A nanobody against an MGMT family protein, one step at a time

The surface this nanobody covers is a largely helical patch on an MGMT family protein from Bacteroidota. It takes in an acidic face of a helix near the N terminus, the end of a neighbouring helix, and the C-terminal tail. All structures and binding effects described here come from a prediction model, not from experiment.

Target sequence: MKELNERYRNFFQDVYEVVRQIPPGRVSTYGAIAHYLGSKQGARTVGWAMQAAHALRGDDYVPCHRVINRLGVLTGKQFFGSPTAMQEALEAEGVPVVEDKVPDFPQRFWDPSTELQP

Starting nanobody: EVQLVESGGGLVQPGGSLRLSCAASGFTFEFYWMSWVRQAPGKGLEWIGRILLSGITKYNPSLESLVTISRDNSKNTLYLQMNSLRAEDTATYYCARLVLPTRSGGYPYGMDVWGQGTTVTVSS

In silico complex, binder last:
Amino acid sequence: MKELNERYRNFFQDVYEVVRQIPPGRVSTYGAIAHYLGSKQGARTVGWAMQAAHALRGDDYVPCHRVINRLGVLTGKQFFGSPTAMQEALEAEGVPVVEDKVPDFPQRFWDPSTELQP
Amino acid sequence: EVQLVESGGGLVQPGGSLRLSCAASGFTFEFYWMSWVRQAPGKGLEWIGRILLSGITKYNPSLESLVTISRDNSKNTLYLQMNSLRAEDTATYYCARLVLPTRSGGYPYGMDVWGQGTTVTVSS
């Protein structure tokens, strides 16, 4: 990601922080994250932030594999290093993936609006 | 070295308004989610709300119509605007820095740095 203005930078950092809180074995959605953050740009801008997040390493690491679309589909898999890398990361955490979908998605759904309460 | 200092408390009449400030020092203020919490005399802590880096706010639903949280990153200052105050809003008001578990190494969520508090009294 090249230079972003302060507004997009702060929003991207908020997205990263929310995604970092998703526990292993759970998944969230672009839309749920956008809703929590009050994004006027919606799920698309969360998708842009997730693309940029793939460059983050170490203490800044963002578990991008835990974010899927509202239908439980691994639509972000193209930004991982191979066609199966996202599925492999989810399966390593005990999340089954069949034909690019998480079949038990409703049981694994992590909604920041309810999970990030005081 | 990390410090939060609340100010702006005092005596206010019912129906009045008040703006509290929280001056931050010793850390990079713009990188943290921030919170307001209050404690009425003899009661437990009550969360008021938090503000994210982008300026989005999350409020305790019971207080949402009363309060507005804002921040000015250029001044390292967090604000709490309160309106239509009632006697039950009498409390010590604290600002706090929020550190989410995965960045703190801690579990669960924590407010790791607190101010000393500023006291608001709503009385005739």
């Amino acid at each position: 990601m090249k230079e972003l203005n302060e507004r997009y930078r702060n929003f991207f950092q908020d997205v990263y922080e929310v995604v970092r809180q998703i526990p292993p074995g759970r998944v969230s959605t672009y839309g749920a994250i956008a809703h929590y953050l009050g994004s006027k740009q919606g799920a698309r801008t969360v998708g842009w932030a997730m693309q940029a997040a793939h460059a983050l390493r170490g203490d800044d690491y963002v578990p991008c594999h835990r974010v899927i679309n509202r239908l439980g589909v691994l639509t972000g898999k193209q930004f991982f290093g191979s066609p199966t890398a996202m599925q492999e990361a989810l399966e390593a955490e005990g999340v089954p993936v069949v034909e690019d979908k998480v079949p038990d998605f409703p049981q694994r759904f992590w909604d920041p609006s309810t999970e990030l309460q005081p | 070295e990390v410090q939060l200092v609340e100010s702006g408390g005092g005596l206010v009449q019912p129906g009045g308004s008040l703006r509290l400030s929280c001056a931050a020092s010793g850390f990079t203020f713009e990188f943290y989610w921030m919170s307001w919490v209050r404690q009425a005399p003899g009661k437990g802590l009550e969360w008021i709300g938090r503000i994210l880096l982008s300026g989005i706010t999350k409020y305790n639903p019971s207080l949402e119509s009363l309060v507005t949280i804002s921040r000015d990153n250029s001044k390292n200052t967090l604000y709490l605007q309160m309106n239509s105050l009632r006697a039950e809003d009498t409390a010590t008001y604290y600002c706090a820095r929020l550190v989410l578990p995965t960045r703190s190494g801690g579990y669960p969520y924590g407010m790791d740095v607190w101010g000393q508090g500023t006291t608001v009294t709503v009385s005739s």

Residues are numbered sequentially along each chain, not by an antibody scheme. At the start, binder W33 in CDR1 and L53 and S54 in CDR2 hydrogen-bond to target D14. Binder I56 and K58 meet target L37 and Y36, while CDR3 reaches target E17, Q21 and the tail. Each step mutates the running best and is compared with it.

Step 1 makes L52T in CDR2, and computed binding stays about the same. Leucine rests against target D14; threonine keeps that contact and adds a hydrogen bond. However, the pose shifts and binder T102 loses target Q21, so gains and losses may cancel. The starting design remains the running best.

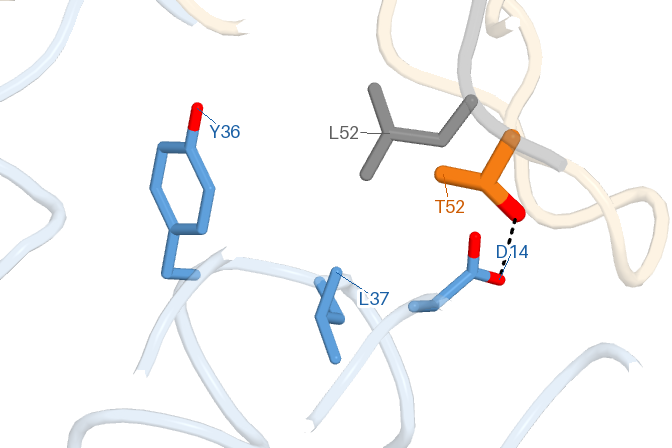
L52T beside target D14, Y36 and L37, with the old side chain gray, the new one orange and target residues blue. In every panel, a dashed line is a polar contact in that particular model; the text counts only contacts that most of the models share.

Step 2 makes K58H in CDR2, giving a better predicted binder. Both side chains lie against target Y36 and hydrogen-bond to its backbone. The histidine ring may fit the tyrosine better, though the contacts themselves show no difference. H58 is carried forward.

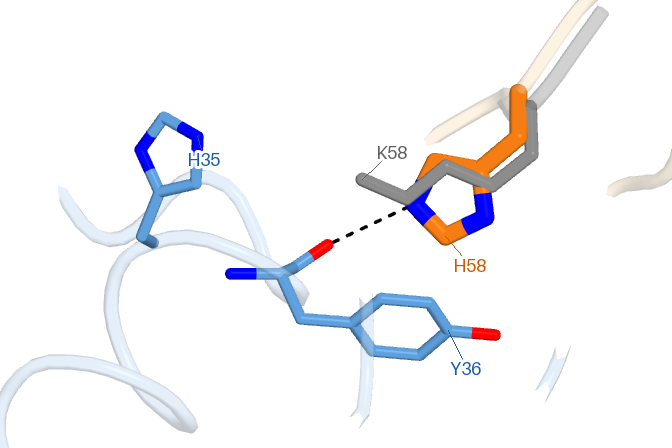
K58H beside target H35 and Y36.

With L52S in step 3, computed binding goes down sharply. Serine gains a hydrogen bond to target D14 but gives up leucine's packing against it. Threonine kept that packing and was tolerated, which suggests that bulk here matters in the current setting. L52 stays.

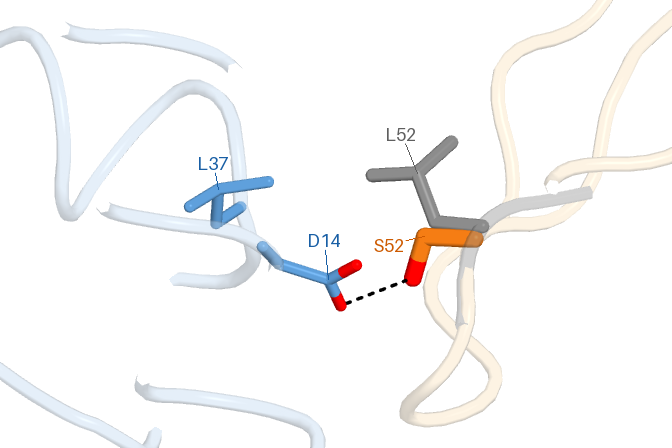
L52S with target D14 and L37.

Step 4 combines I56T, H58K and L100V, and predicted binding is weaker. In CDR2, threonine keeps isoleucine's contact with target L37 and adds a hydrogen bond to its backbone. In CDR3, valine still touches target E17 but trades Q21 for R20. Undoing the helpful histidine may contribute to the loss, but the effects cannot be separated. None is kept.

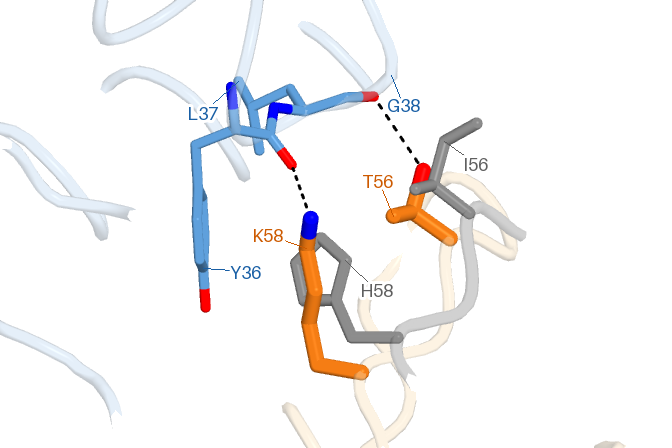
I56T and H58K near target Y36, L37 and G38.

Step 5, with I56L, H58Y and P101N, yields a much poorer predicted binder. The new CDR2 residues preserve the contacts with target L37 and Y36. In CDR3, asparagine only grazes target Q21, where proline sat snugly, and binder S54 loses target F11. Looser packing may contribute, though it hardly explains so large a drop. The running best is unchanged.

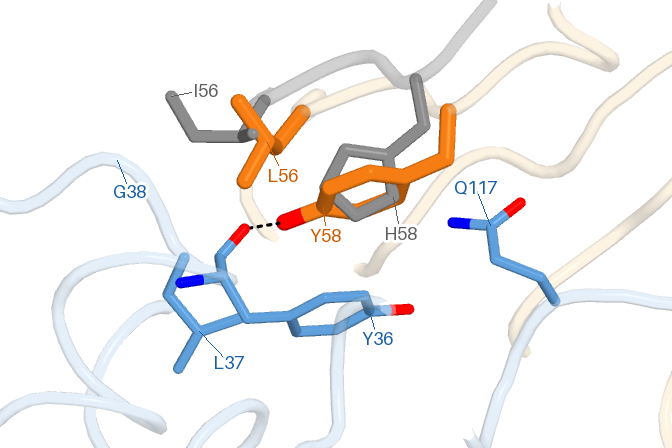
I56L and H58Y with target Y36, L37, G38 and Q117.

In step 6, S54T, H58K and P101L send computed binding down. Threonine retains serine's contacts with target N10, F11 and D14, but leucine largely gives up proline's contact with target Q21. Binder I56 also loses target L37, and binder L100 loses target E17. No single mutation can be blamed, and all are dropped.

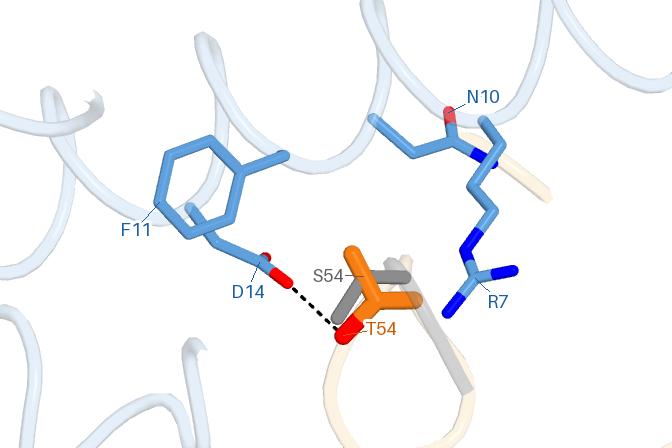
S54T among target R7, N10, F11 and D14.

Step 7 brings H58K, L98K and P101M, and predicted binding is stronger. The pose shifts as CDR3 takes a new hold on the tail. Where leucine had no stable contact, K98 hydrogen-bonds to the backbone of target P118. M101 exchanges proline's packing on target Q21 for a backbone-to-backbone hydrogen bond with Q117; unlike proline, methionine has a backbone NH, which may help.

K58 now bonds to the backbone of target H35 as well as Y36, and binder W33 moves its packing from target E17 and V18 to D14 and L37. The credit belongs to the combination, which becomes the running best.

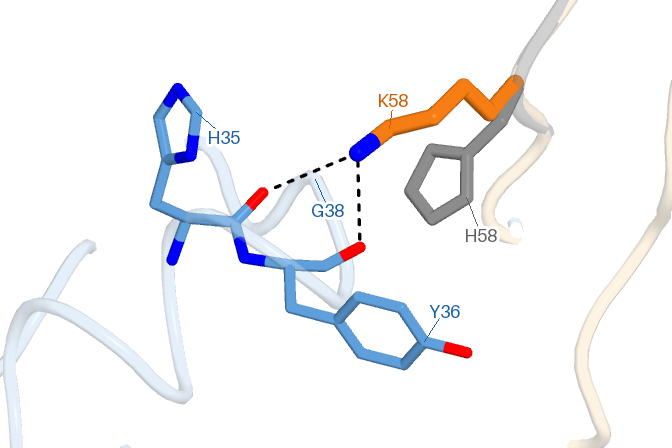
H58K near target H35, Y36 and G38, with the old binder laid onto the new pose.

Step 8 tries L52T, K98L and M101L, producing a poorer predicted binder. Threonine adds a hydrogen bond to target D14 but loses L37. L101 keeps the backbone bond to target Q117, whereas L98 cannot replace lysine's bond to target P118, and binder T102 loses its own bond to Q117. A looser hold on the tail is a plausible cause. The step 7 design stands.

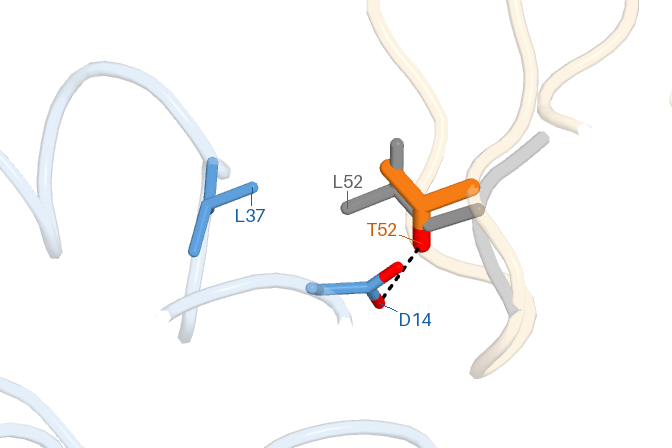
L52T next to target D14 and L37.

Computed binding goes down in step 9, with I56T alone. In the current pose, isoleucine lies across target F11, G38 and S39, while the smaller, more polar threonine reaches only G38. This spot seems to favor isoleucine's shape and nonpolar bulk, and I56 is retained.

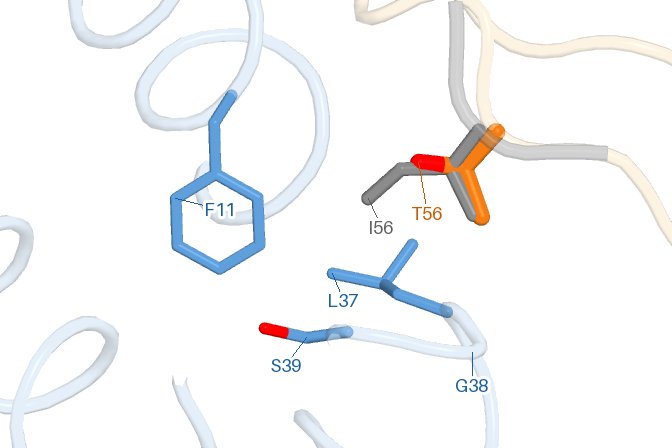
I56T with target F11, L37, G38 and S39.

Step 10 pairs S54T with P108L, and predicted binding is much weaker. Threonine keeps the backbone hydrogen bond to target D14 but loses the one serine made through its side chain. Binder R50, L52 and I56 lose contacts too. Position 108 in CDR3 only brushes target Q117 with either residue, so suspicion falls on S54T, although leucine could also reshape CDR3. Neither is kept.

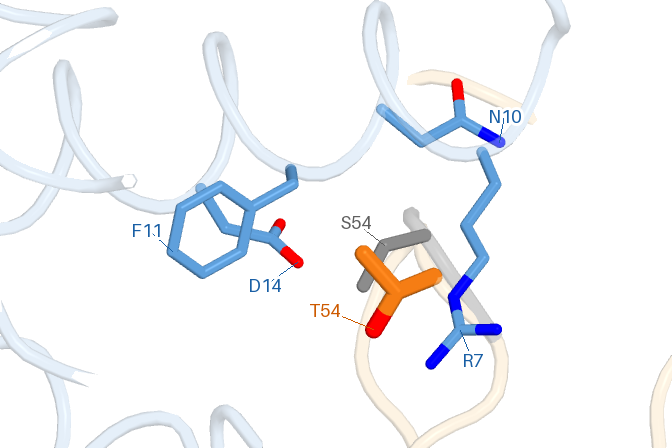
S54T beside target R7, N10, F11 and D14.

Step 11 introduces R50M, L53Y and L100R, and the result is a poorer predicted binder. In a shifted pose, tyrosine gives up target N10 but gains Q13 and a hydrogen bond to E17. Methionine, in CDR2, cannot make arginine's bonds to the backbone of target Y36 and L37. R100 loses leucine's packing on target E17, V18, Q21 and Y36 and brings a positive charge near target R20. These costs probably outweigh the new contacts, and the set is discarded.

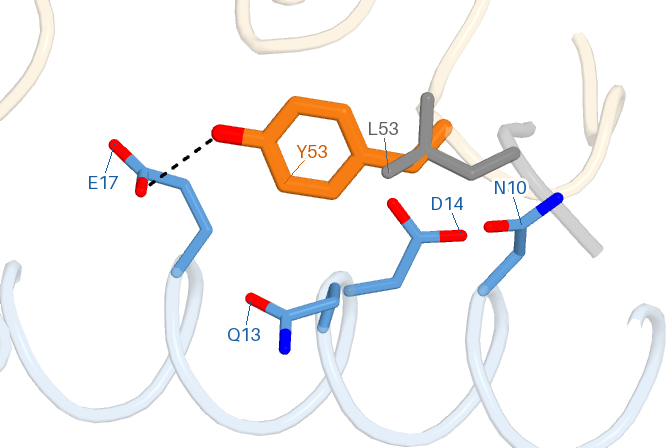
L53Y alongside target N10, Q13, D14 and E17.

With K98L and G105Y in step 12, both in CDR3, predicted binding is weaker. The bond to target P118 disappears, and tyrosine finds no lasting partner where glycine skimmed target Q117. The pose shifts, returning binder W33 to target E17 and V18. Together with step 8, this suggests that K98 helps anchor the tail, though neither step isolates it. The running best holds.

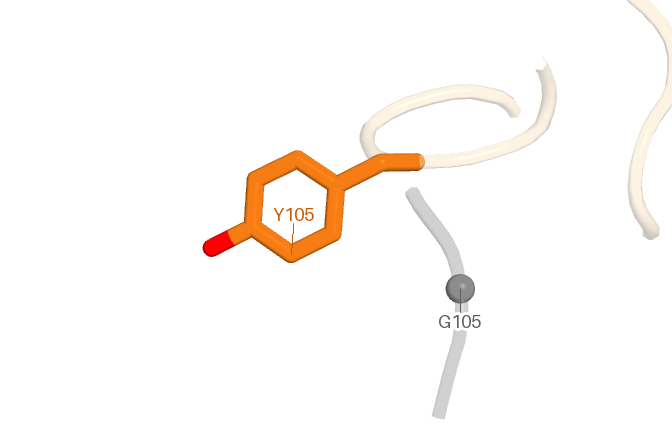
G105Y, with the old binder laid onto the new pose and no target residue near enough to draw.

Step 13 makes L53Q and I56N in CDR2, and computed binding goes down. Glutamine preserves the backbone hydrogen bonds to target N10 and D14 but no longer packs against N10. Asparagine trades isoleucine's contacts with target F11, G38 and S39 for a bond to the L37 backbone. A polar contact seems a poor substitute for that packing, and both mutations are dropped.

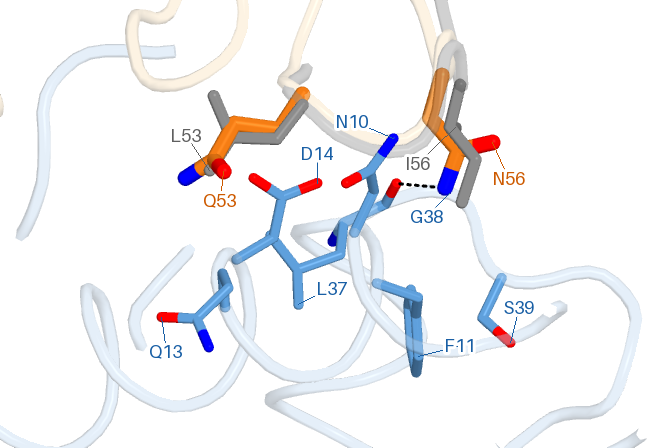
L53Q and I56N near target N10, F11, D14, L37, G38 and S39.

Step 14 makes L52S and L100V, and computed binding goes up. Serine exchanges leucine's packing on target D14 and L37 for a hydrogen bond to D14. Valine keeps target E17, leaves V18, Q21 and Y36, and picks up L116. Binder K58 gains packing on target L37 and G38, and binder R103 on target T114, although bonds to target Y36 and Q117 are lost.

Both mutations appeared earlier in poorer predicted binders, L52S on its own. The pose adopted in step 7, or the pairing itself, may account for the reversal. Both enter the running best.

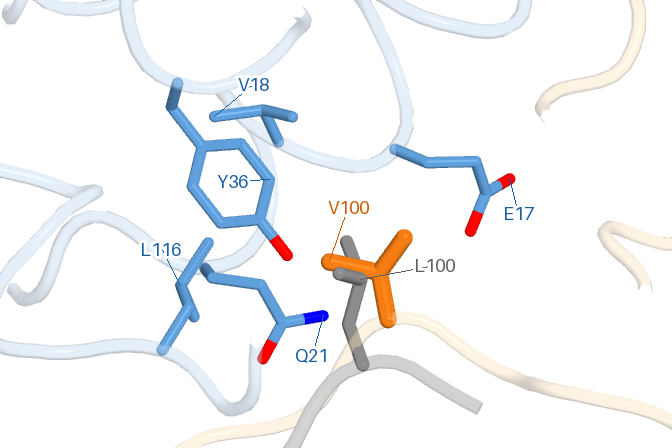
L100V among target E17, V18, Q21, Y36 and L116.

Step 15 tests S54T by itself, and predicted binding is far weaker. Serine touches target N10 and F11 and bonds to D14 through both backbone and side chain; threonine keeps only N10. Binder S52 and L53 lose their bonds to D14 as well. The extra methyl group probably crowds this turn, to a degree that depends on its surroundings, since the contacts survived in step 6. S54 stays.

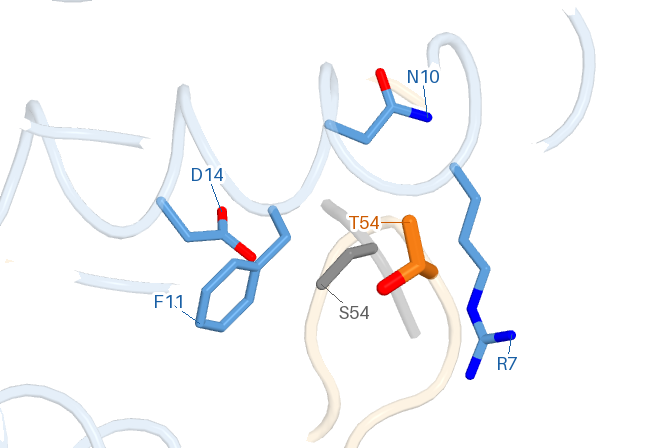
S54T with target R7, N10, F11 and D14.

Step 16 combines S52K and S54I, giving a far poorer predicted binder. The variant cannot be placed reliably on the target, so its contacts are unknown. Both serines hydrogen-bonded to target D14, and larger side chains plausibly do not fit around it. Neither mutation is kept.

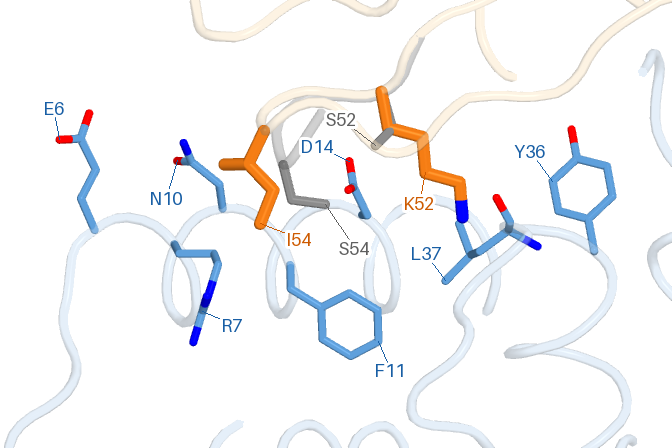
S54I and S52K near target N10, F11, D14 and L37, with the variant laid onto the earlier design's pose.

The overall best is the step 14 design, a far better predicted binder than the start, with a confidently modelled interface. It carries L52S, L98K, L100V and P101M.

Final nanobody: EVQLVESGGGLVQPGGSLRLSCAASGFTFEFYWMSWVRQAPGKGLEWIGRISLSGITKYNPSLESLVTISRDNSKNTLYLQMNSLRAEDTATYYCARKVVMTRSGGYPYGMDVWGQGTTVTVSS

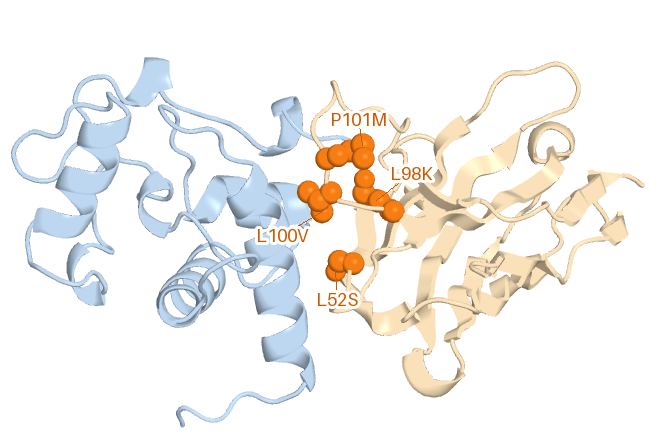
The final complex, with the target pale blue, the binder pale orange and side chains that differ from the start as orange spheres.

The predictions favor a binder that surrounds target D14 with hydrogen-bond donors: binder W33, S52, S54 and the backbone of L53. Position 54 does best as serine, while serine at 52 pays off only in the later design, alongside V100. Nearby, they favor isoleucine at binder 56, against target F11, G38 and S39, and donors such as binder R50 and K58 for the target backbone from H35 to L37.

The other anchor is the target's tail, held largely through its backbone. Binder K98 bonds to target P118, the backbone of binder M101 pairs with target Q117, and binder R103 bonds along target S113 to L116. Binder W47 and Y109 supply aromatic packing against P118, and a nonpolar residue suits binder position 100.

The predictions disfavor branched residues at binder 54 and polar ones at 56. On the less direct evidence of combined mutations, they also disfavor removing R50 or K98, or placing a positive charge at 100, near target R20. An added hydrogen bond does not reliably repay lost packing, so a mutation is best judged in the pose and sequence where it will sit.